Researcher: The target is a DHHA1 domain-containing protein from a Bacteroidales bacterium.

Target sequence: MGMALNERMTVLSELRTAYISLTKKDLTDFNHVKGDTEGFVNLPLSIKGINFSVLFIEKDNFVKLSFRSRGRFPVNEFASKYFAGGGHRNASGGESYDTLENTIKYFLKVLEENADRLKNVF

Starting minibinder sequence: SLLVDAAKEFHKQTSNILDDLDNGKKVDKDNGDPPFFFDPDATPEEIRKKAERMRDFAKRFLEELANQ

Predicted starting complex, target first:
């Protein structure tokens, strides 16, 4: 499990962002260890300089997203605007009715649109 | 690796939260940002249970890496 996670994490240091993507196959292995999704989404926030963490989970017909942040970046607003979601300022969720690959591509596009706010260190 | 270093830091931070709770301490602002979100209204017991899950996650992850 640890090796698969190493291969599934991307760090975007300029945007203070890291994300992890899990395929359906990863979830099959993952389903034998309950509670690990909360760990996967929070762990990247322990990387120095990272303030925004996203977990993509491939489901049969959509992608489920979990968002976590440190500081003032409001992940609930991000989730609401782009991913049909919501939640708390520092912890939110969303959904994408597209492939995992296309969901990540769209995420990267909208992430760049938020670059100034992501670089803010308030 | 960055991931291994992050997992070690996550384990340390979650362990520190549990130690603080065992000693009757509130979460110390000087520990930096918390390593995970918790509801501002969360009770000490709710914080403890979440911190235990997160520490156990980090421990299992680090042990898996050590066995490779």
């Amino acid at each position: 499990m640890g090796m698969a996670l190493n291969e599934r994490m991307t760090v975007l240091s300029e945007l203070r962002t890291a994300y992890i993507s899990l395929t359906k196959k990863d979830l099959t292995d993952f389903n034998h260890v309950k509670g690990d999704t909360e760990g996967f989404v929070n762990l990247p926030l322990s990387i120095k300089g990272i303030n925004f963490s996203v977990l993509f989970i491939e489901k049969d017909n959509f992608v489920k997203l979990s968002f976590r942040s440190r500081g003032r970046f409001p992940v609930n607003e991000f989730a609401s605007k782009y991913f049909a979601g919501g939640g708390h300022r520092n912890a939110s969720g969303g959904e994408s009715y597209d492939t995992l690959e296309n969901t990540i591509k769209y995420f990267l596009k909208v992430l760049e649109e938020n670059a100034d706010r992501l670089k803010n260190v308030f | 690796s960055l991931l291994v270093d992050a997992a070690k830091e996550f384990h340390k931070q979650t362990s520190n939260i549990l130690d603080d709770l065992d000693n009757g301490k509130k979460v110390d602002k000087d520990n930096g940002d918390p390593p995970f979100f918790f509801d501002p209204d969360a009770t000490p017991e709710e914080i403890r249970k979440k911190a235990e899950r997160m520490r156990d996650f980090a421990k299992r992850f680090l042990e898996e890496l050590a066995n490779q």

Modeller: Nothing here has been measured; every structure and every effect on binding is a model's prediction.

Researcher: The first round edits the binder from L to W at position 2 and P to H at position 35. Is that likely to harm binding?

Modeller: Yes, it is likely harmful. In the first helix, L2 only grazes target I47, while W2 rests against V11 and I47. In the loop, H35 trades proline's faint contacts for a hydrogen bond to the target's L45 backbone and packing on R70. These gains don't explain the decline, and the starting design remains the parent sequence.

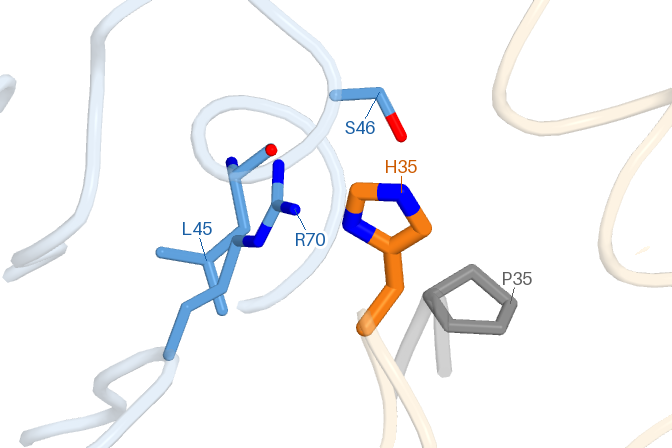
P to H at position 35 near target L45, S46 and R70, with the old side chain gray, the new one orange and target residues blue. Throughout, dashed lines are the polar contacts of just the one model drawn; some don't hold up in repeat predictions, and the text doesn't count them.

Researcher: True or false: with F to M at position 10 and E to A at position 64, the binder no longer binds as well as the parent sequence.

Modeller: False; it is predicted to bind about as well. M10 covers target N42 and L43 as F10 does, and A64, in the second helix, settles against target M1, which glutamate hardly reaches. Opposing effects could be cancelling out. Neither edit is kept.

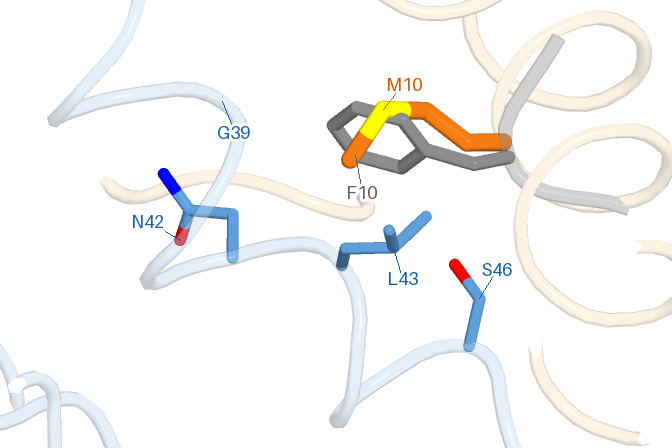
F to M at position 10, with target G39, N42, L43 and S46.

Researcher: Would I regret ordering M to I at position 54?

Modeller: Probably; predicted binding gets worse. M54 lies across target E38 and G39, whereas I54 reaches only E38. Branched isoleucine may fit this helical surface less comfortably than flexible methionine, so M54 stays.

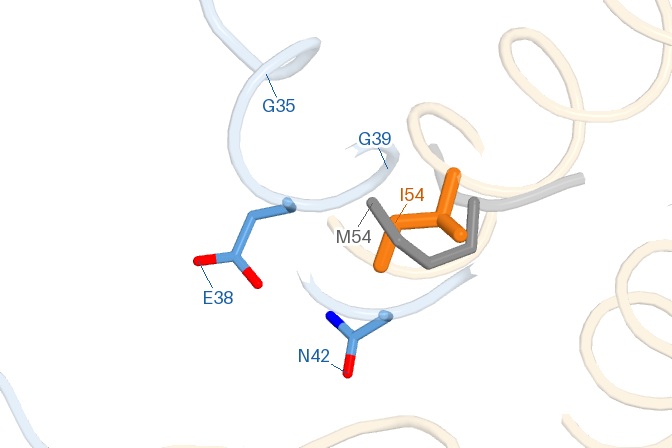
M to I at position 54, with target G35, E38, G39 and N42.

Researcher: Are P to V at position 34 and E to Y at position 64 likely to be harmful?

Modeller: No, they are likely beneficial. E64 only brushes target M1 and G2, but Y64 lies against L5, D29 and F30, a partly hydrophobic patch that should suit an aromatic ring. V34 makes no lasting contact, though it may reshape the loop, where binder F37 leaves target H88 and A91 and binder F38 meets H88. The credit can't be divided, and both edits enter the parent sequence.

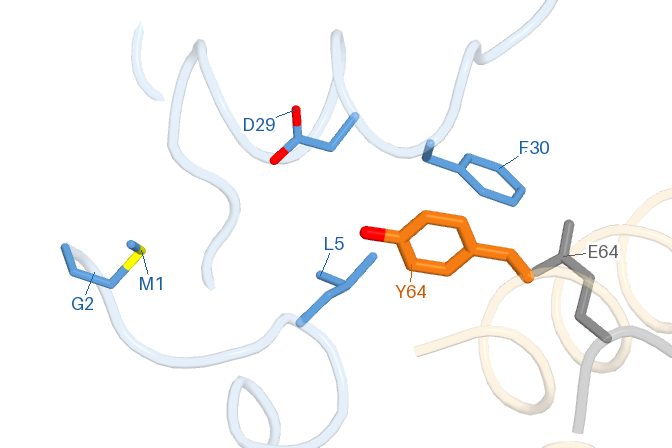
E to Y at position 64, with target M1, G2, L5, D29 and F30.

Researcher: True or false: L to M at position 3 with H to F at position 11 weakens binding.

Modeller: False; the design is predicted to bind better now. M3 retains leucine's contacts with target N6 and M9 and extends to R8 and I20, plausibly thanks to its longer, unbranched chain. Neither residue at position 11 holds on to the target, though an indirect contribution is possible. Both edits carry forward.

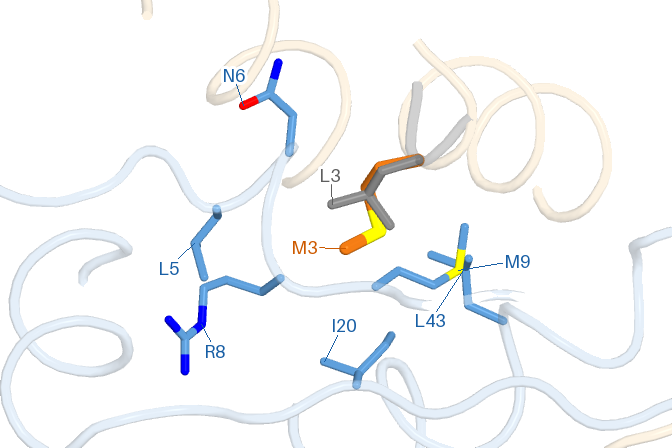
L to M at position 3, with target L5, N6, R8, M9, I20 and L43.

Researcher: Is F to M at position 10, now on its own, something I'd regret ordering?

Modeller: Probably; modelled binding drops. F10 now spans target N42, L43 and S46, but M10 misses S46, and binder Q13 loses its hydrogen bond to that residue's backbone. The ring may brace this region. The earlier neutral result involves a different parent sequence and a second edit. F10 stays.

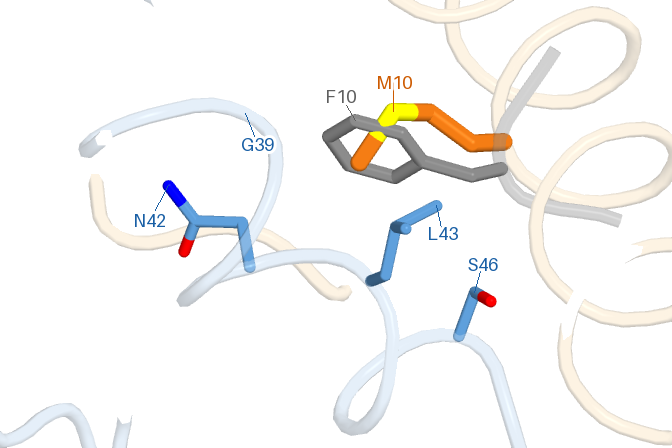
F to M at position 10, with target G39, N42, L43 and S46.

Researcher: Are E to Y at position 9 and K to S at position 50 likely to hurt?

Modeller: Yes, the predicted harm is large. Y9 sits against target S46 as E9 does, but short, uncharged S50 cannot replace lysine's salt bridge to target E38. Binder A6 and Q13 also lose their hydrogen bonds to S46. Either disruption could matter, and the pair is dropped.

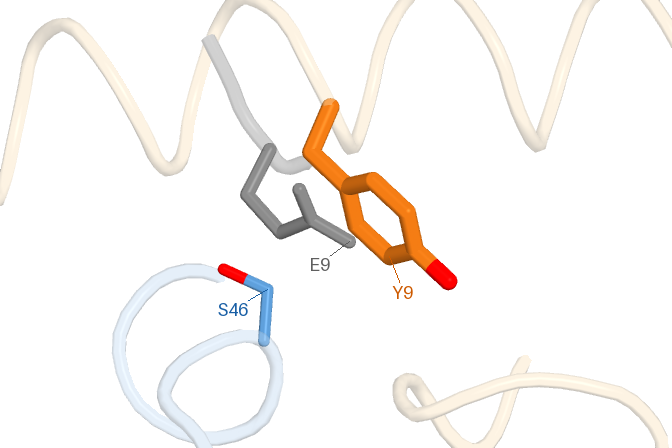
E to Y at position 9, with target S46.

Researcher: True or false: with R to Y at position 53, the design binds less well than the parent sequence.

Modeller: True, according to the prediction. R53 also forms a salt bridge with target E38, and Y53 exchanges it for packing on G35. That suggests a positive charge is worth more here than a ring, so R53 stays.

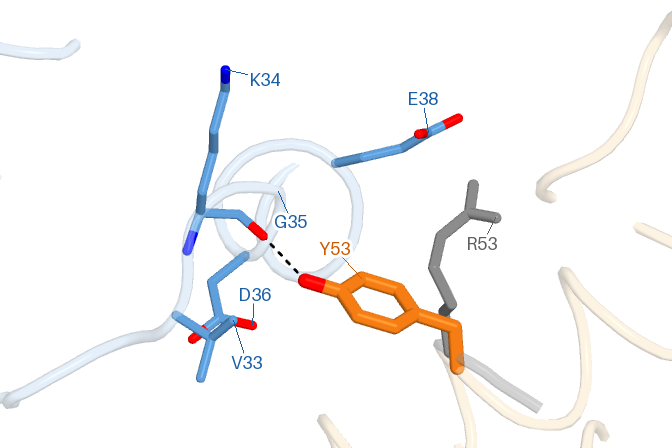
R to Y at position 53, with target V33, K34, G35, D36 and E38.

Researcher: Would I regret A to W at position 6 with R to N at position 60?

Modeller: Very probably; predicted binding gets far worse. A6 tucks against target L43 and I47, with a backbone hydrogen bond to S46. W6 reaches further, to M9, V11 and P44, but loses that bond, and binder M3 leaves target R8 and I20, perhaps through crowding. N60 also gives up arginine's salt bridge to target D36. Neither edit is kept.

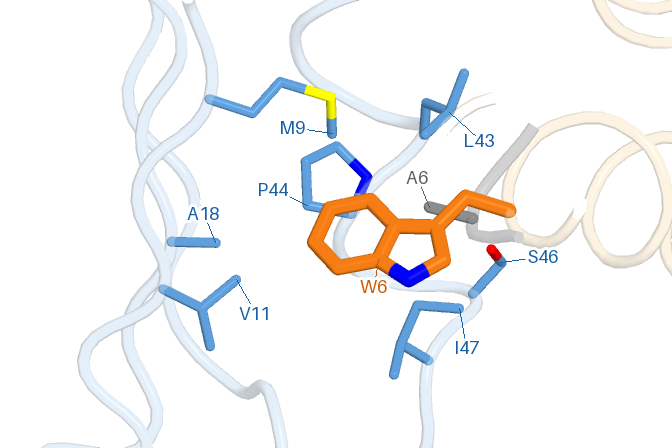
A to W at position 6, with target M9, V11, L43, P44, S46 and I47.

Researcher: Is M to T at position 54 likely to be harmful?

Modeller: No, it is likely neutral. T54 loses methionine's hold on target E38 and G39, while binder F10 picks up G39. Those methionine contacts therefore seem dispensable, and isoleucine's penalty may reflect awkward bulk more than lost packing. The parent sequence keeps M54.

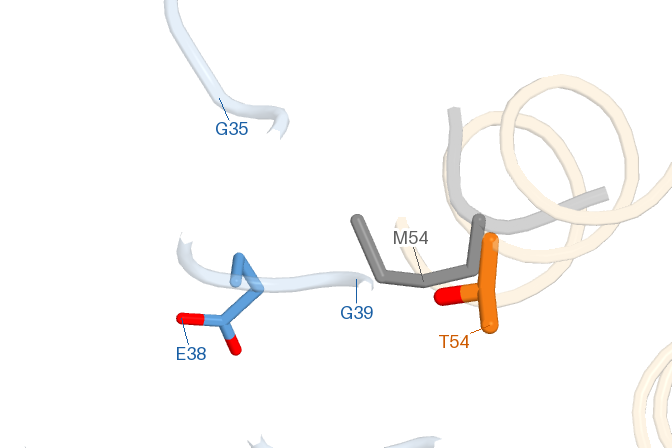
M to T at position 54, with target G35, E38 and G39.

Researcher: True or false: F to H at position 38 with F to Y at position 57 weakens binding.

Modeller: True; it is predicted to bind much less well. In the loop, H38 touches target N90 and A91, where F38 touches H88 and A91. Y57 keeps phenylalanine's neighbours, target F30, D36, G39, F40 and L43. Burying a hydroxyl there could be costly, but the contacts alone don't explain the drop. Both edits are discarded.

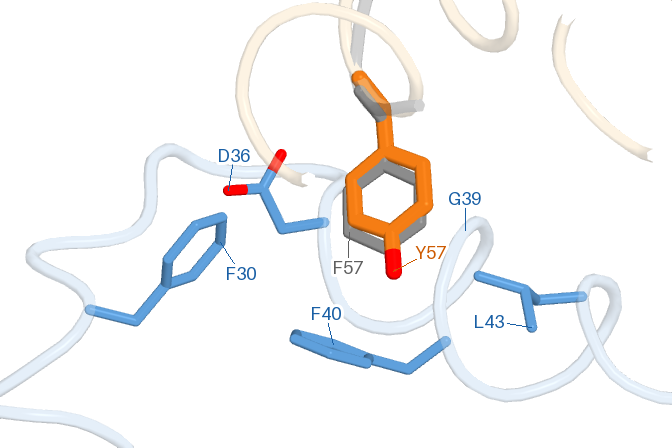
F to Y at position 57, with target F30, D36, G39, F40 and L43.

Researcher: Would I regret ordering F to Y at position 10 with Q to S at position 13?

Modeller: Probably; computed binding worsens. Y10 keeps target N42 and L43 but loses S46. S13 appears too short for glutamine's hydrogen bond to the S46 backbone, and binder A6 and E9 lose interactions with S46 too. The first helix seems to loosen its grip there, so neither edit stays.

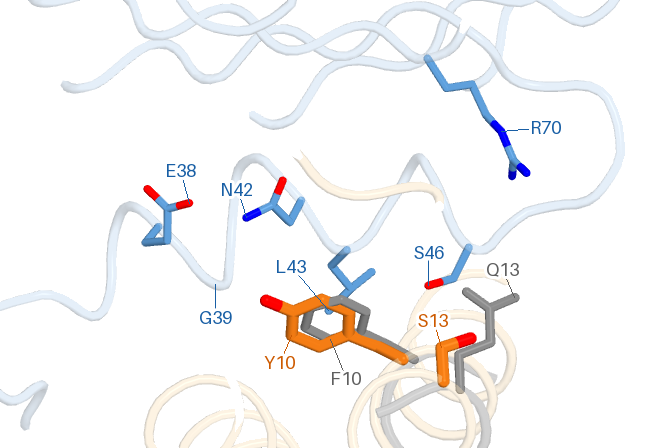
F to Y at position 10 and Q to S at position 13, with target N42, L43 and S46.

Researcher: Are E to Y at position 9 and M to L at position 54 likely to be harmful?

Modeller: Yes, likely harmful. Y9 still meets target S46, but as in the other round with Y9, binder A6 loses its bond to S46 and its contact with I47. L54, like isoleucine, touches target E38 without G39. Either edit could be responsible, and both are dropped.

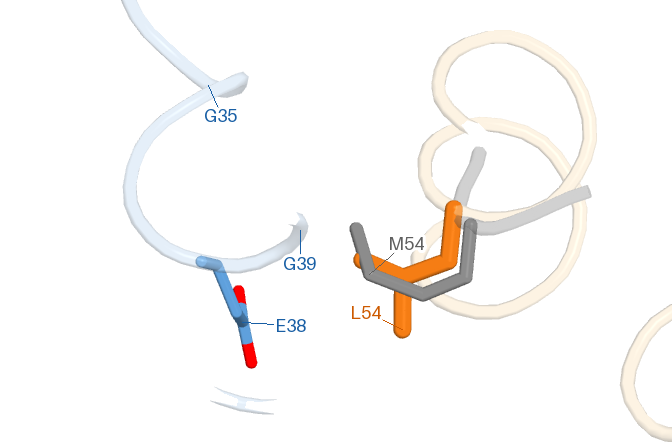
M to L at position 54, with target G35, E38 and G39.

Researcher: True or false: with F to P at position 37, the design no longer binds as well.

Modeller: False; predicted binding improves. F37 has no stable partner in the parent sequence, whereas P37 nestles against target R68 and N90. Proline restricts the backbone and may hold the loop in a shape that fits. Binder A6 also gains target M9. This edit joins the parent sequence.

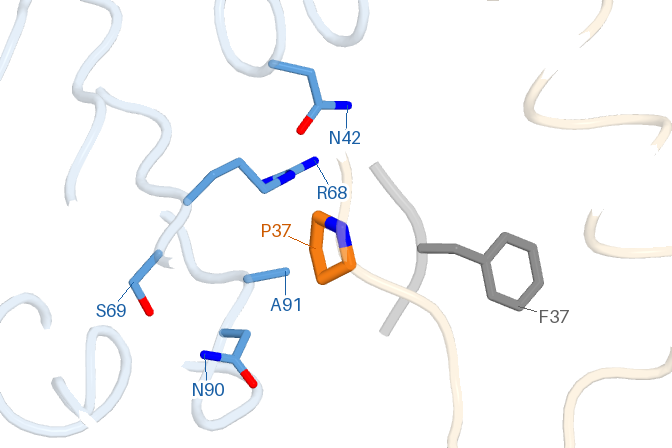
F to P at position 37, with target N42, R68, S69, N90 and A91.

Researcher: Is R to F at position 60 something I'd regret ordering?

Modeller: Not really; predicted binding is about the same. The salt bridge to target D36 gives way to packing on target F30, apparently an even trade. Losing that bridge may therefore not be the main trouble in the round with W6 and N60. R60 stays.

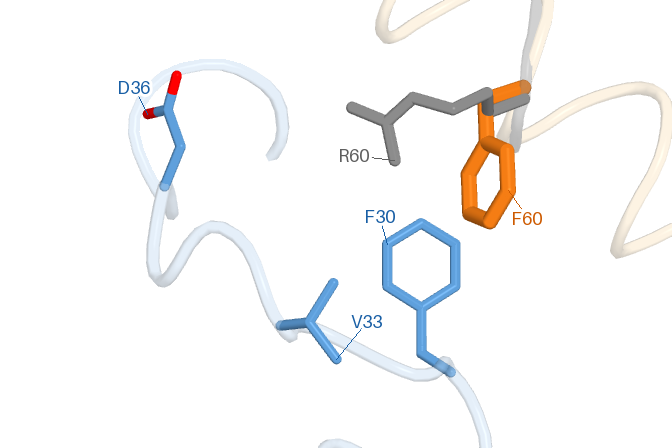
R to F at position 60, with target F30, V33 and D36.

Researcher: Are F to D at position 36 and Q to N at position 68 likely to hurt?

Modeller: Yes, the model predicts a steep decline. F36 rests on target N42, while D36 puts a negative charge near target E38. Binder N31 also loses its backbone hydrogen bond to target R70. Position 68 stays clear of the target either way, so repulsion and lost loop packing are the likelier causes, though the edits aren't separated. Neither is kept.

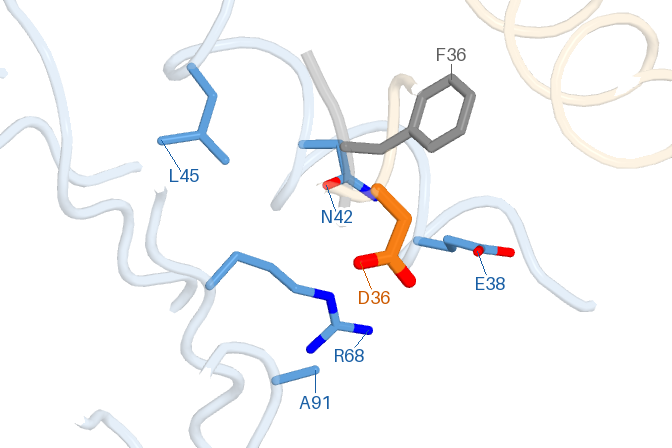
F to D at position 36, with target E38, N42, L45, R68 and A91.

Researcher: True or false: L to Y at position 2 with F to Q at position 57 weakens binding.

Modeller: True; it is expected to bind far less well. Position 2 only skims the target with either residue. F57 fills the patch around target F30, F40 and L43, but polar Q57 merely brushes D36 and G39. Lost hydrophobic packing is a plausible cause, and the pair is dropped.

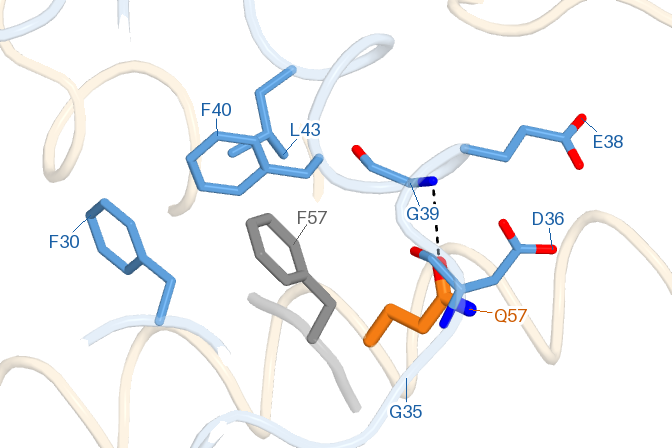
F to Q at position 57, with target F30, D36, G39, F40 and L43.

Researcher: Would I regret L to F at position 2 with A to M at position 7?

Modeller: Probably; predicted binding gets worse. F2 firms up a faint contact with target V11, and M7 does likewise with L43. However, binder F61 loses target L43 and binder A6 loses target M9, so the added bulk may displace existing packing. Neither edit is kept.

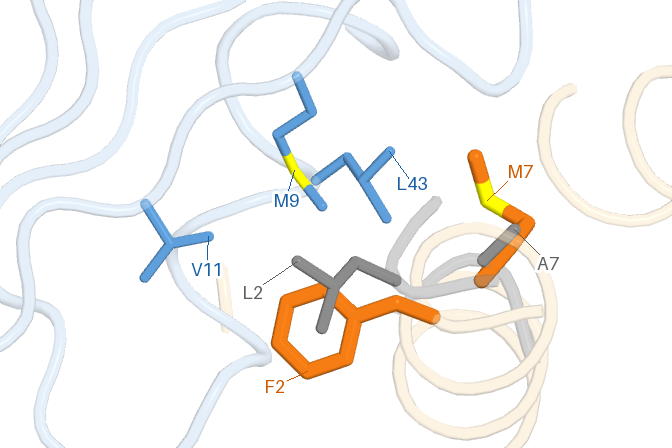
L to F at position 2 and A to M at position 7, with target M9, V11 and L43.

Researcher: Which design comes out best overall?

Modeller: The one carrying M3, F11, V34, P37 and Y64. It is predicted to bind far better than the start, with a confidently modelled interface.

Final sequence: SLMVDAAKEFFKQTSNILDDLDNGKKVDKDNGDVPFPFDPDATPEEIRKKAERMRDFAKRFLEYLANQ

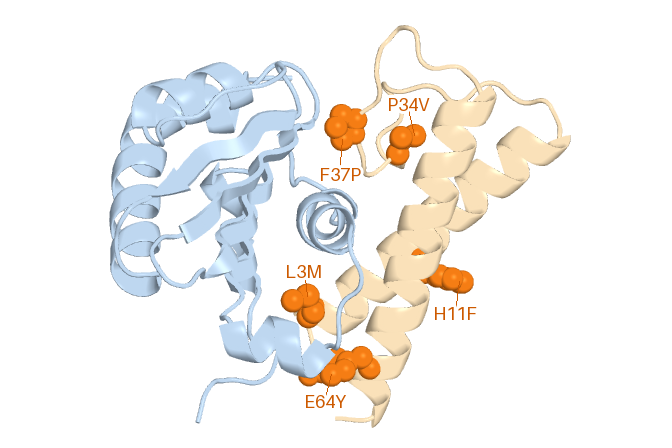
The final complex, with the target pale blue, the binder pale orange and side chains that differ from the start as orange spheres.

Researcher: What does this target want from a binder?

Modeller: The predictions favor hydrophobic cover for target L5, F30, F40 and L43, supplied by binder F57, F61 and Y64, with positive K50 and R53 facing target E38. Position 60 accepts arginine or phenylalanine, and position 54 methionine or threonine.

In the binder's first helix, they favor flexible M3 near target M9 and I20, small A6, and E9, F10 and Q13 gathered around target S46. In its loop, they favor F36 against target N42, P37 against R68 and N90, and backbone hydrogen bonds from N31, G32 and V34 to target R70.

They argue against negative charge near target E38 and isoleucine or leucine at binder position 54. Polar replacements for F57, tyrosine at position 9 and extra bulk at positions 2, 6 and 7 also look unpromising, though each appears only in paired edits.